Edits to a minibinder against a DUF4160 domain-containing protein

The target was a DUF4160 domain-containing protein from Gemmatimonadota.

Target sequence: MPTVLKTAGFIIRVHGPPREHPPPHVHVERGHDELVVIRLGTATSPPSVWAVYRMRNVDVLRAFRLVETHHALIDAAWRRLHG

Starting binder sequence: QELDEEEFDRFMDRVQRRMERFLRENRGRLSPEQREAAIRIAKNFAVYFYKAQPSGDPAEAFERFLDQLNQLLGPLFDPDLKDDLMRIYREAQ

A model of the two together, with the target as the first chain:
Amino acid sequence: MPTVLKTAGFIIRVHGPPREHPPPHVHVERGHDELVVIRLGTATSPPSVWAVYRMRNVDVLRAFRLVETHHALIDAAWRRLHG
Amino acid sequence: QELDEEEFDRFMDRVQRRMERFLRENRGRLSPEQREAAIRIAKNFAVYFYKAQPSGDPAEAFERFLDQLNQLLGPLFDPDLKDDLMRIYREAQ
Repeated sequence: MPTVLKTAGFIIRVHGPPREHPPPHVHVERGHDELVVIRLGTATSPPSVWAVYRMRNVDVLRAFRLVETHHALIDAAWRRLHG
Repeated sequence: QELDEEEFDRFMDRVQRRMERFLRENRGRLSPEQREAAIRIAKNFAVYFYKAQPSGDPAEAFERFLDQLNQLLGPLFDPDLKDDLMRIYREAQ
């Protein structure tokens, strides 16, 4: 599972096929057991939170902002893995 | 006017606890998919409400949250849940 970026204690990862569901999404991890899964935005829809595991609301916000800031890089990584 | 991170965390904790109580009380009347979707709606509300505070319309984010719950839950979106969420929102203002 390739890492796209590590910053501010978060690790942003894209899962490769065949384990990924459409639509495009990323996993943002922190520490040992914190995770948020974020569906990537499209031209018509902003990114959205799909699932949260053991992550406080403020950390979910921080993860979400990182995905927004690095959205183009994440999109490119996702496309590279999924065609 | 705007909630700082601690105030936001407390506000969302109250919303989350109220939603968890609702989901627990209605466990036999909700599909697993409905429960998961309700949690997802609340998490997205947290993100979009916080983002709307500096330059957007946080009241609109809250209205959308209520509309999404109503669409998901239909008749199960009872007046007590709605009234409690509205009270939590007003008290955070």

All structures and binding outcomes here came from computation, and none was measured in an experiment.

The first mutant, M12L+Y50F, came out behind the starting binder in the prediction. In that reference, M12 on binder helix 1 rested against target N57, and Y50 on helix 2 against target L61. The edits branched one side chain and removed a hydroxyl from the other. The mutant could not be placed reliably, so its contacts offered no explanation.

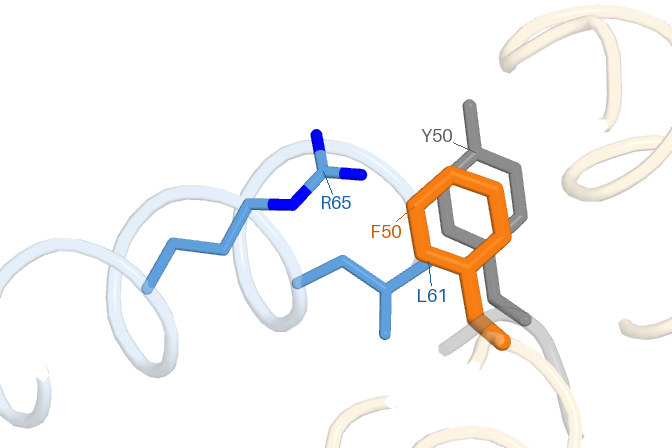
Y50F beside target L61 and R65, with the old side chain in gray, the new one in orange and target residues in blue. The close-ups each come from a single predicted structure, whose polar contacts are dashed; a bond that most other predictions lack is treated as absent in the text.

D9Q+Y48E was predicted to be strongly deleterious. Binder D9 had touched target V58, and Y48 had hydrogen-bonded to the backbone of target P47. Glutamate is shorter than tyrosine and cannot donate that bond when charged, a possible cost, although the mutant's position was too uncertain to check.

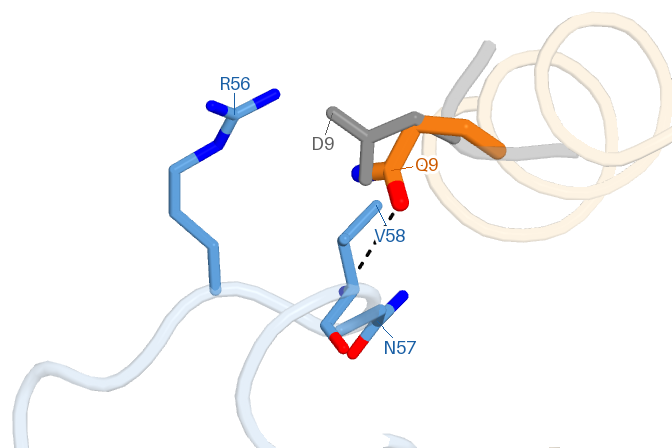
D9Q near target R56, N57 and V58.

With E5Q+F8L+V47I, predicted binding was greatly reduced. Binder E5 had formed a salt bridge with target R62, while F8 lay against target N57 and L61, and V47 against target L61 and F64. No dependable complex emerged, leaving the lost charge and the reshaped hydrophobic side chains inseparable.

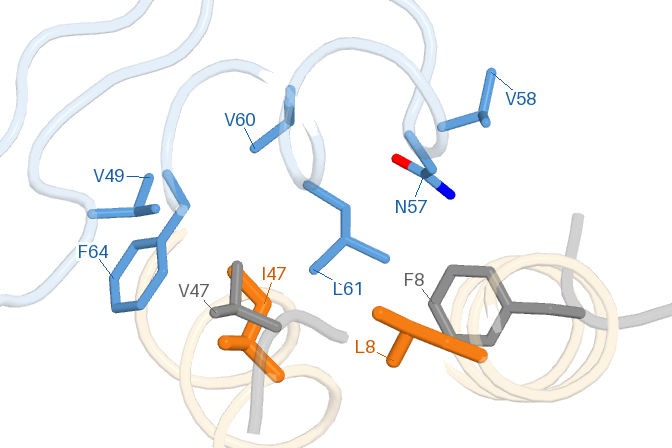
V47I and F8L among target V49, N57, V58, V60, L61 and F64.

M12L+Y48F+K51E was computed to be highly unfavorable, again without a trustworthy placement. Besides altering the residue next to target N57, it removed the hydroxyl suited to bonding with target P47 and reversed the charge of binder K51, the salt-bridge partner of target E68. Repulsion between the glutamates may have contributed.

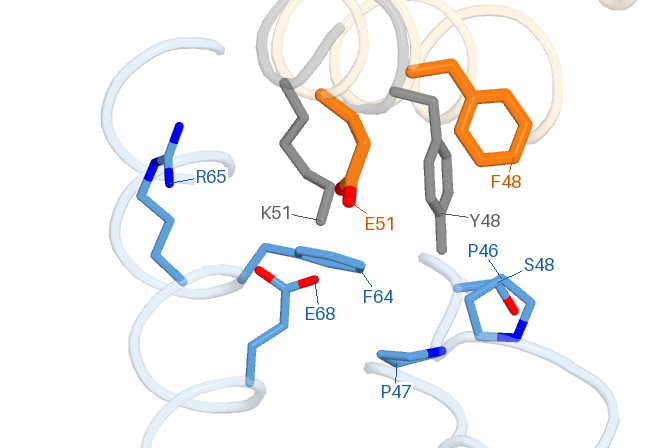
K51E and Y48F overlaid on the reference pose, near target P47, F64 and E68.

E5R+N44E fell far behind in the prediction. Arginine put a positive charge where binder E5 had paired with target R62. Binder N44 had hydrogen-bonded to the backbone of target V49, and glutamate lacks its amide donor. Either could have hurt, but the binding mode was unresolved.

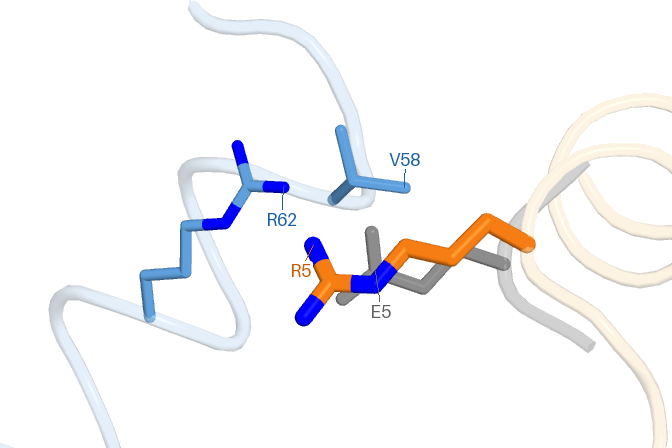
E5R overlaid on the reference pose, beside target V58 and R62.

For D9P+D13E, the computed effect was very unfavorable. Binder D9 had met target V58, and D13 had only grazed target N57. Proline may have distorted helix 1, since it has no backbone amide hydrogen to offer, though no reliable model was available to show this.

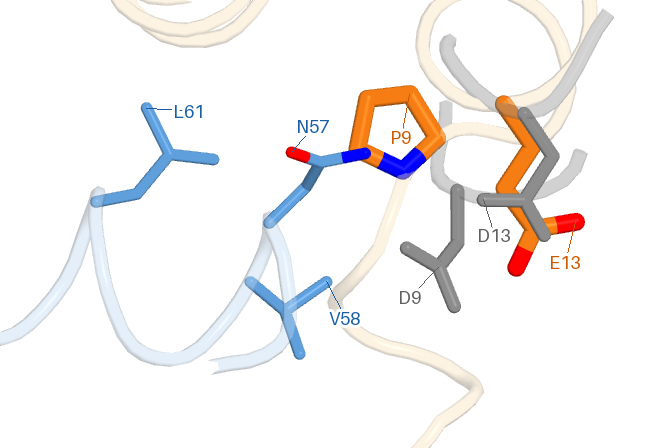
D9P and D13E overlaid on the reference pose, near target N57, V58 and L61.

Q16E+Y50R greatly improved predicted binding and became the reference. On helix 1, Q16 had hardly reached target N57, whereas E16 hydrogen-bonded to it, plausibly because a carboxylate is a good acceptor for an asparagine amide. Binder R50 lay against target L61 as tyrosine had. Elsewhere, binder F8 gained contact with target V58, and both F8 and V47 lost target L61. The new hydrogen bond was an attractive explanation, but neither edit was tested alone.

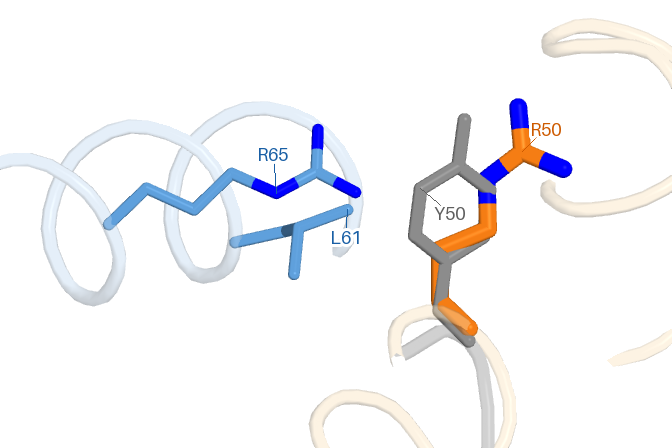
Y50R beside target L61 and R65.

D9Q+V47I was computed to be unfavorable. In the new reference, binder D9 formed a salt bridge with target R56, while neutral Q9 just leaned on target V58. Binder I47 extended valine's contact with target F64 to V60 and L61, and binder K43 lost target V49. The broader hydrophobic contact apparently did not make up for the losses.

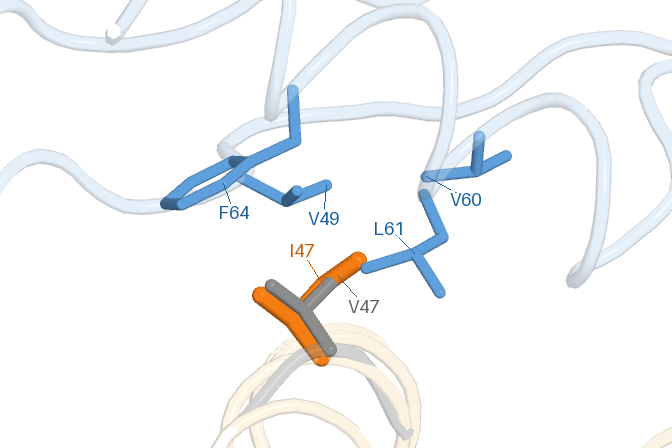
V47I among target V49, V60, L61 and F64.

M12A+V47I+R50Y came out ahead in the prediction, and all three edits were carried into the reference. Binder A12 sat against target N57, which methionine had only brushed. I47 kept the contact with target F64, and the restored Y50 had no persistent partner, unlike R50 with target L61. Binder E5 gained packing against target R62 and a salt bridge with target R65, and F8 recovered target L61, although K43 lost target V49. The small alanine may have let helix 1 settle closer, but the gain belonged to the combination.

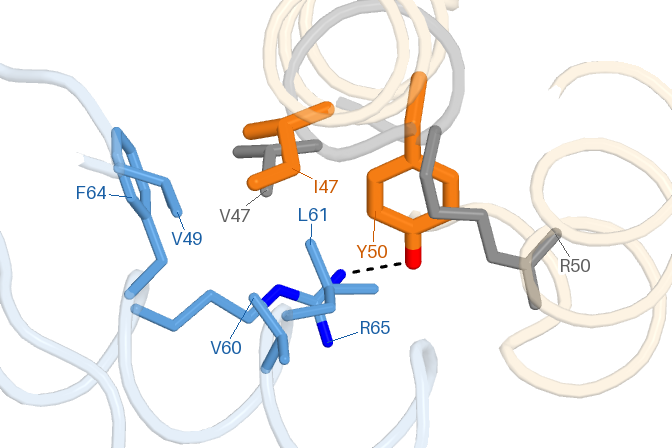
V47I and R50Y near target V60, L61, F64 and R65.

Predicted binding was sharply reduced by F8T+R40I+Y50M. Binder F8 had covered target N57, V58 and L61. R40, on helix 2, had lain along target V49 and W50 and hydrogen-bonded to the W50 backbone. The shorter replacements probably could not fill these roles, while Y50 had no lasting contact to lose. The mutant's placement remained uncertain.

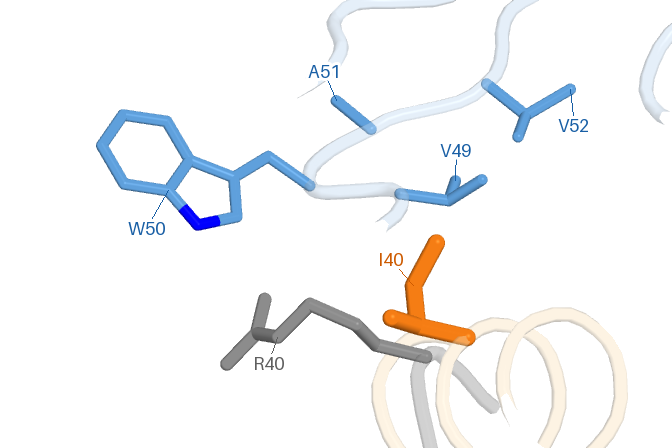
R40I near target V49, W50, A51 and V52.

E5D+K43Q+Y48Q was predicted to be markedly deleterious. Binder D5 kept the salt bridge to target R62 but not to R65. Q43 still touched target V52 but lacked lysine's hydrogen bond to target N57. Y48 had rested on target P46 and F64 and bonded to the P47 backbone, whereas Q48 only skimmed F64. Binder R40 also lost its bond to target W50, so the damage seemed spread along helix 2.

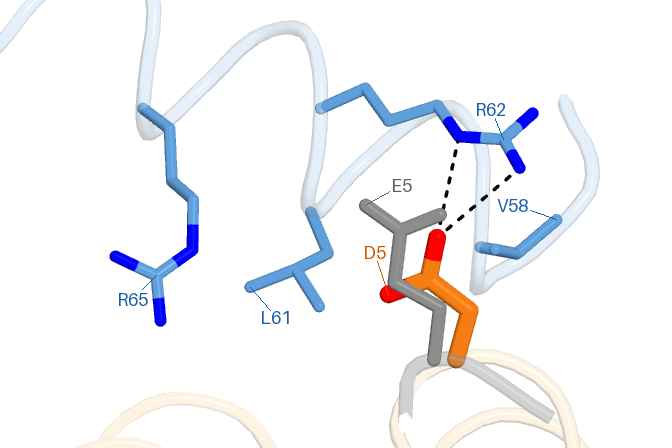
E5D near target V58, L61, R62 and R65.

F8G+E16A+Y48F finished far behind the reference in the prediction, with no credible binding mode. It removed the binder's ring over target N57, V58 and L61, the carboxylate bonded to N57, and the hydroxyl directed at target P47. Glycine also tends to destabilize helices, so several causes were plausible.

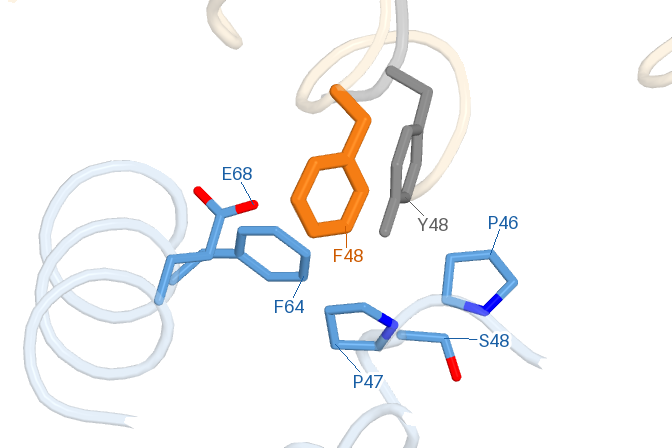
Y48F overlaid on the reference pose, near target P46, P47, F64 and E68.

E5D+F8Y+E16D left predicted binding essentially unchanged and was not adopted. Binder D5 bridged to both target R62 and R65, Y8 covered the same residues as phenylalanine, and D16 still hydrogen-bonded to target N57. Packing was lost between binder position 5 and target R62, and between binder R40 and target V49. Keeping the charges and the aromatic ring appeared to be enough.

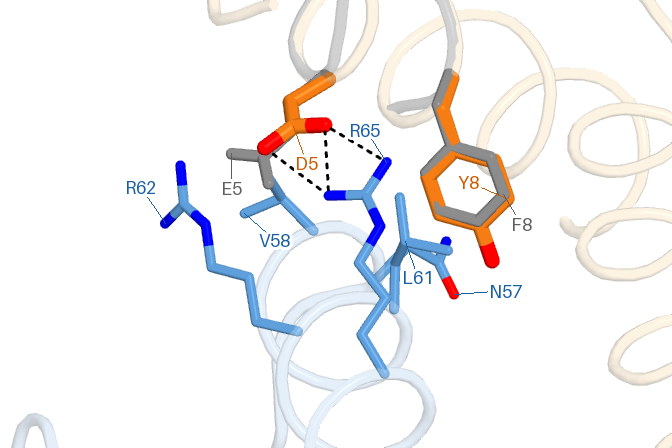
E5D and F8Y near target N57, V58, L61, R62 and R65.

D9Q+K43L reduced predicted binding. Binder Q9 preserved aspartate's packing and backbone hydrogen bond with target V58, but not its salt bridge with target R56. L43 lay against target N57 and V60, giving up lysine's contact with target V52 and hydrogen bond to N57. Every mutant containing D9Q had fared worse, consistent with a preference for the acid, although it never appeared alone.

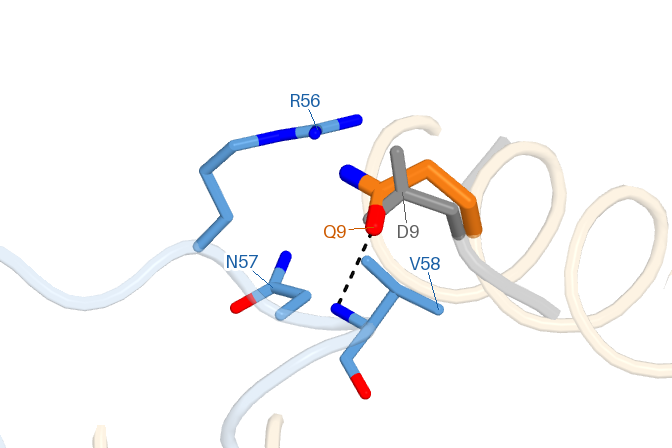
D9Q near target R56, N57 and V58.

R29Y+K43L was also computed to be unfavorable. Neither arginine nor tyrosine at binder position 29 engaged the target consistently. L43 touched target N57 but could not hydrogen-bond to it, and the contact with target V52 was gone. This pointed to the loss of lysine, though an indirect effect of R29Y remained possible.

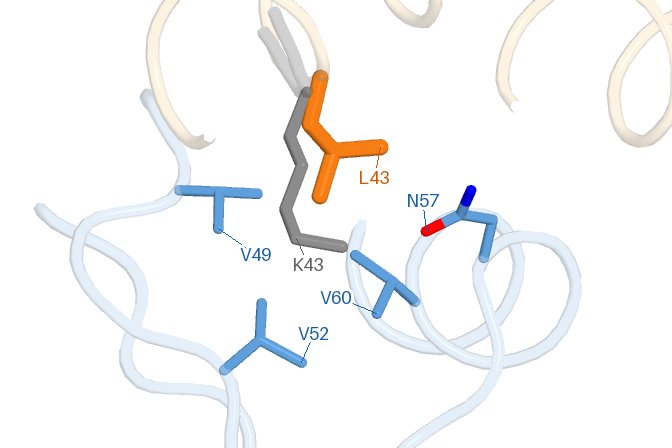
K43L among target V49, V52, N57 and V60.

E5D+E16S+Y48L was predicted to be severely deleterious. Binder D5 retained only its salt bridge with target R62. S16 no longer reached target N57, L48 held none of tyrosine's contacts with target P46, P47 and F64, and binder R40 lost its bond to target W50. Because E5D had been tolerated in another combination, the other edits were the likelier causes.

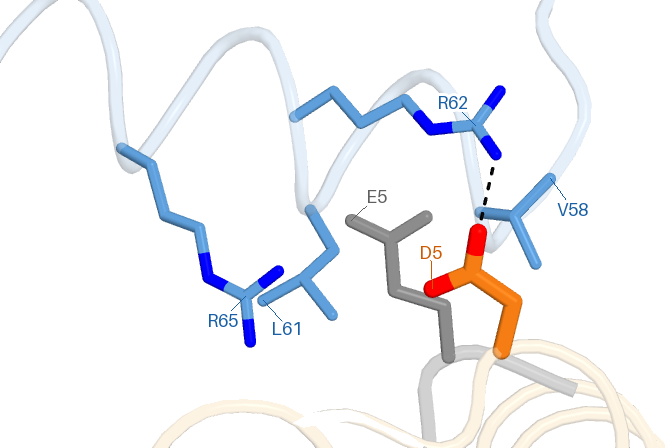
E5D near target V58, L61, R62 and R65.

F8I+K43P+I47M came out far behind in the prediction. It replaced the binder's ring at target L61 with a smaller side chain, put proline into helix 2 where lysine had bonded to target N57, and set a flexible methionine where isoleucine had met target F64. Helix disruption was plausible, but the modelled complex was too doubtful to assign a cause.

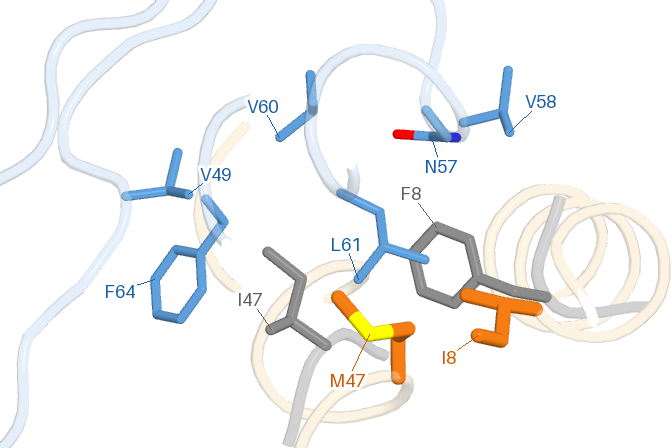
I47M and F8I overlaid on the reference pose, near target N57, V58, L61 and F64.

The best design overall was the reference established by M12A+V47I+R50Y, which differed from the start by M12A+Q16E+V47I. Its predicted binding was greatly improved over the starting binder, and its interface was modelled with confidence.

Final binder sequence: QELDEEEFDRFADRVERRMERFLRENRGRLSPEQREAAIRIAKNFAIYFYKAQPSGDPAEAFERFLDQLNQLLGPLFDPDLKDDLMRIYREAQ

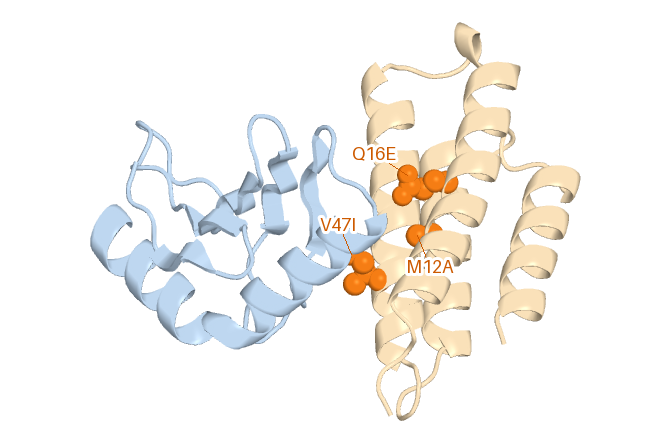
The final complex, with the target in pale blue, the binder in pale orange and the side chains that differ from the start as orange spheres.

On binder helix 1, the predictions favored acids at position 5, facing target R62 and R65, and at position 9, facing target R56. They favored an aromatic ring at 8 over target V58 and L61. Around target N57, the best combination had a small A12 and the hydrogen-bonding acids D13 and E16. Aspartate at 5 and 16 and tyrosine at 8 were tolerated together.

On helix 2, the predictions favored keeping R40, N44 and Y48, which bonded to the target backbone at W50, V49 and P47, along with K43 for target N57 and K51 for target E68. A branched hydrophobic residue at 47 suited target F64, while position 50 showed no clear preference. Charge reversals at 5 or 51, prolines in the helices, nonaromatic residues at 8, glutamine at 9 and replacements of K43 or Y48 all accompanied poorer predicted binding and appeared best avoided, with the caveat that each was tested only alongside other edits.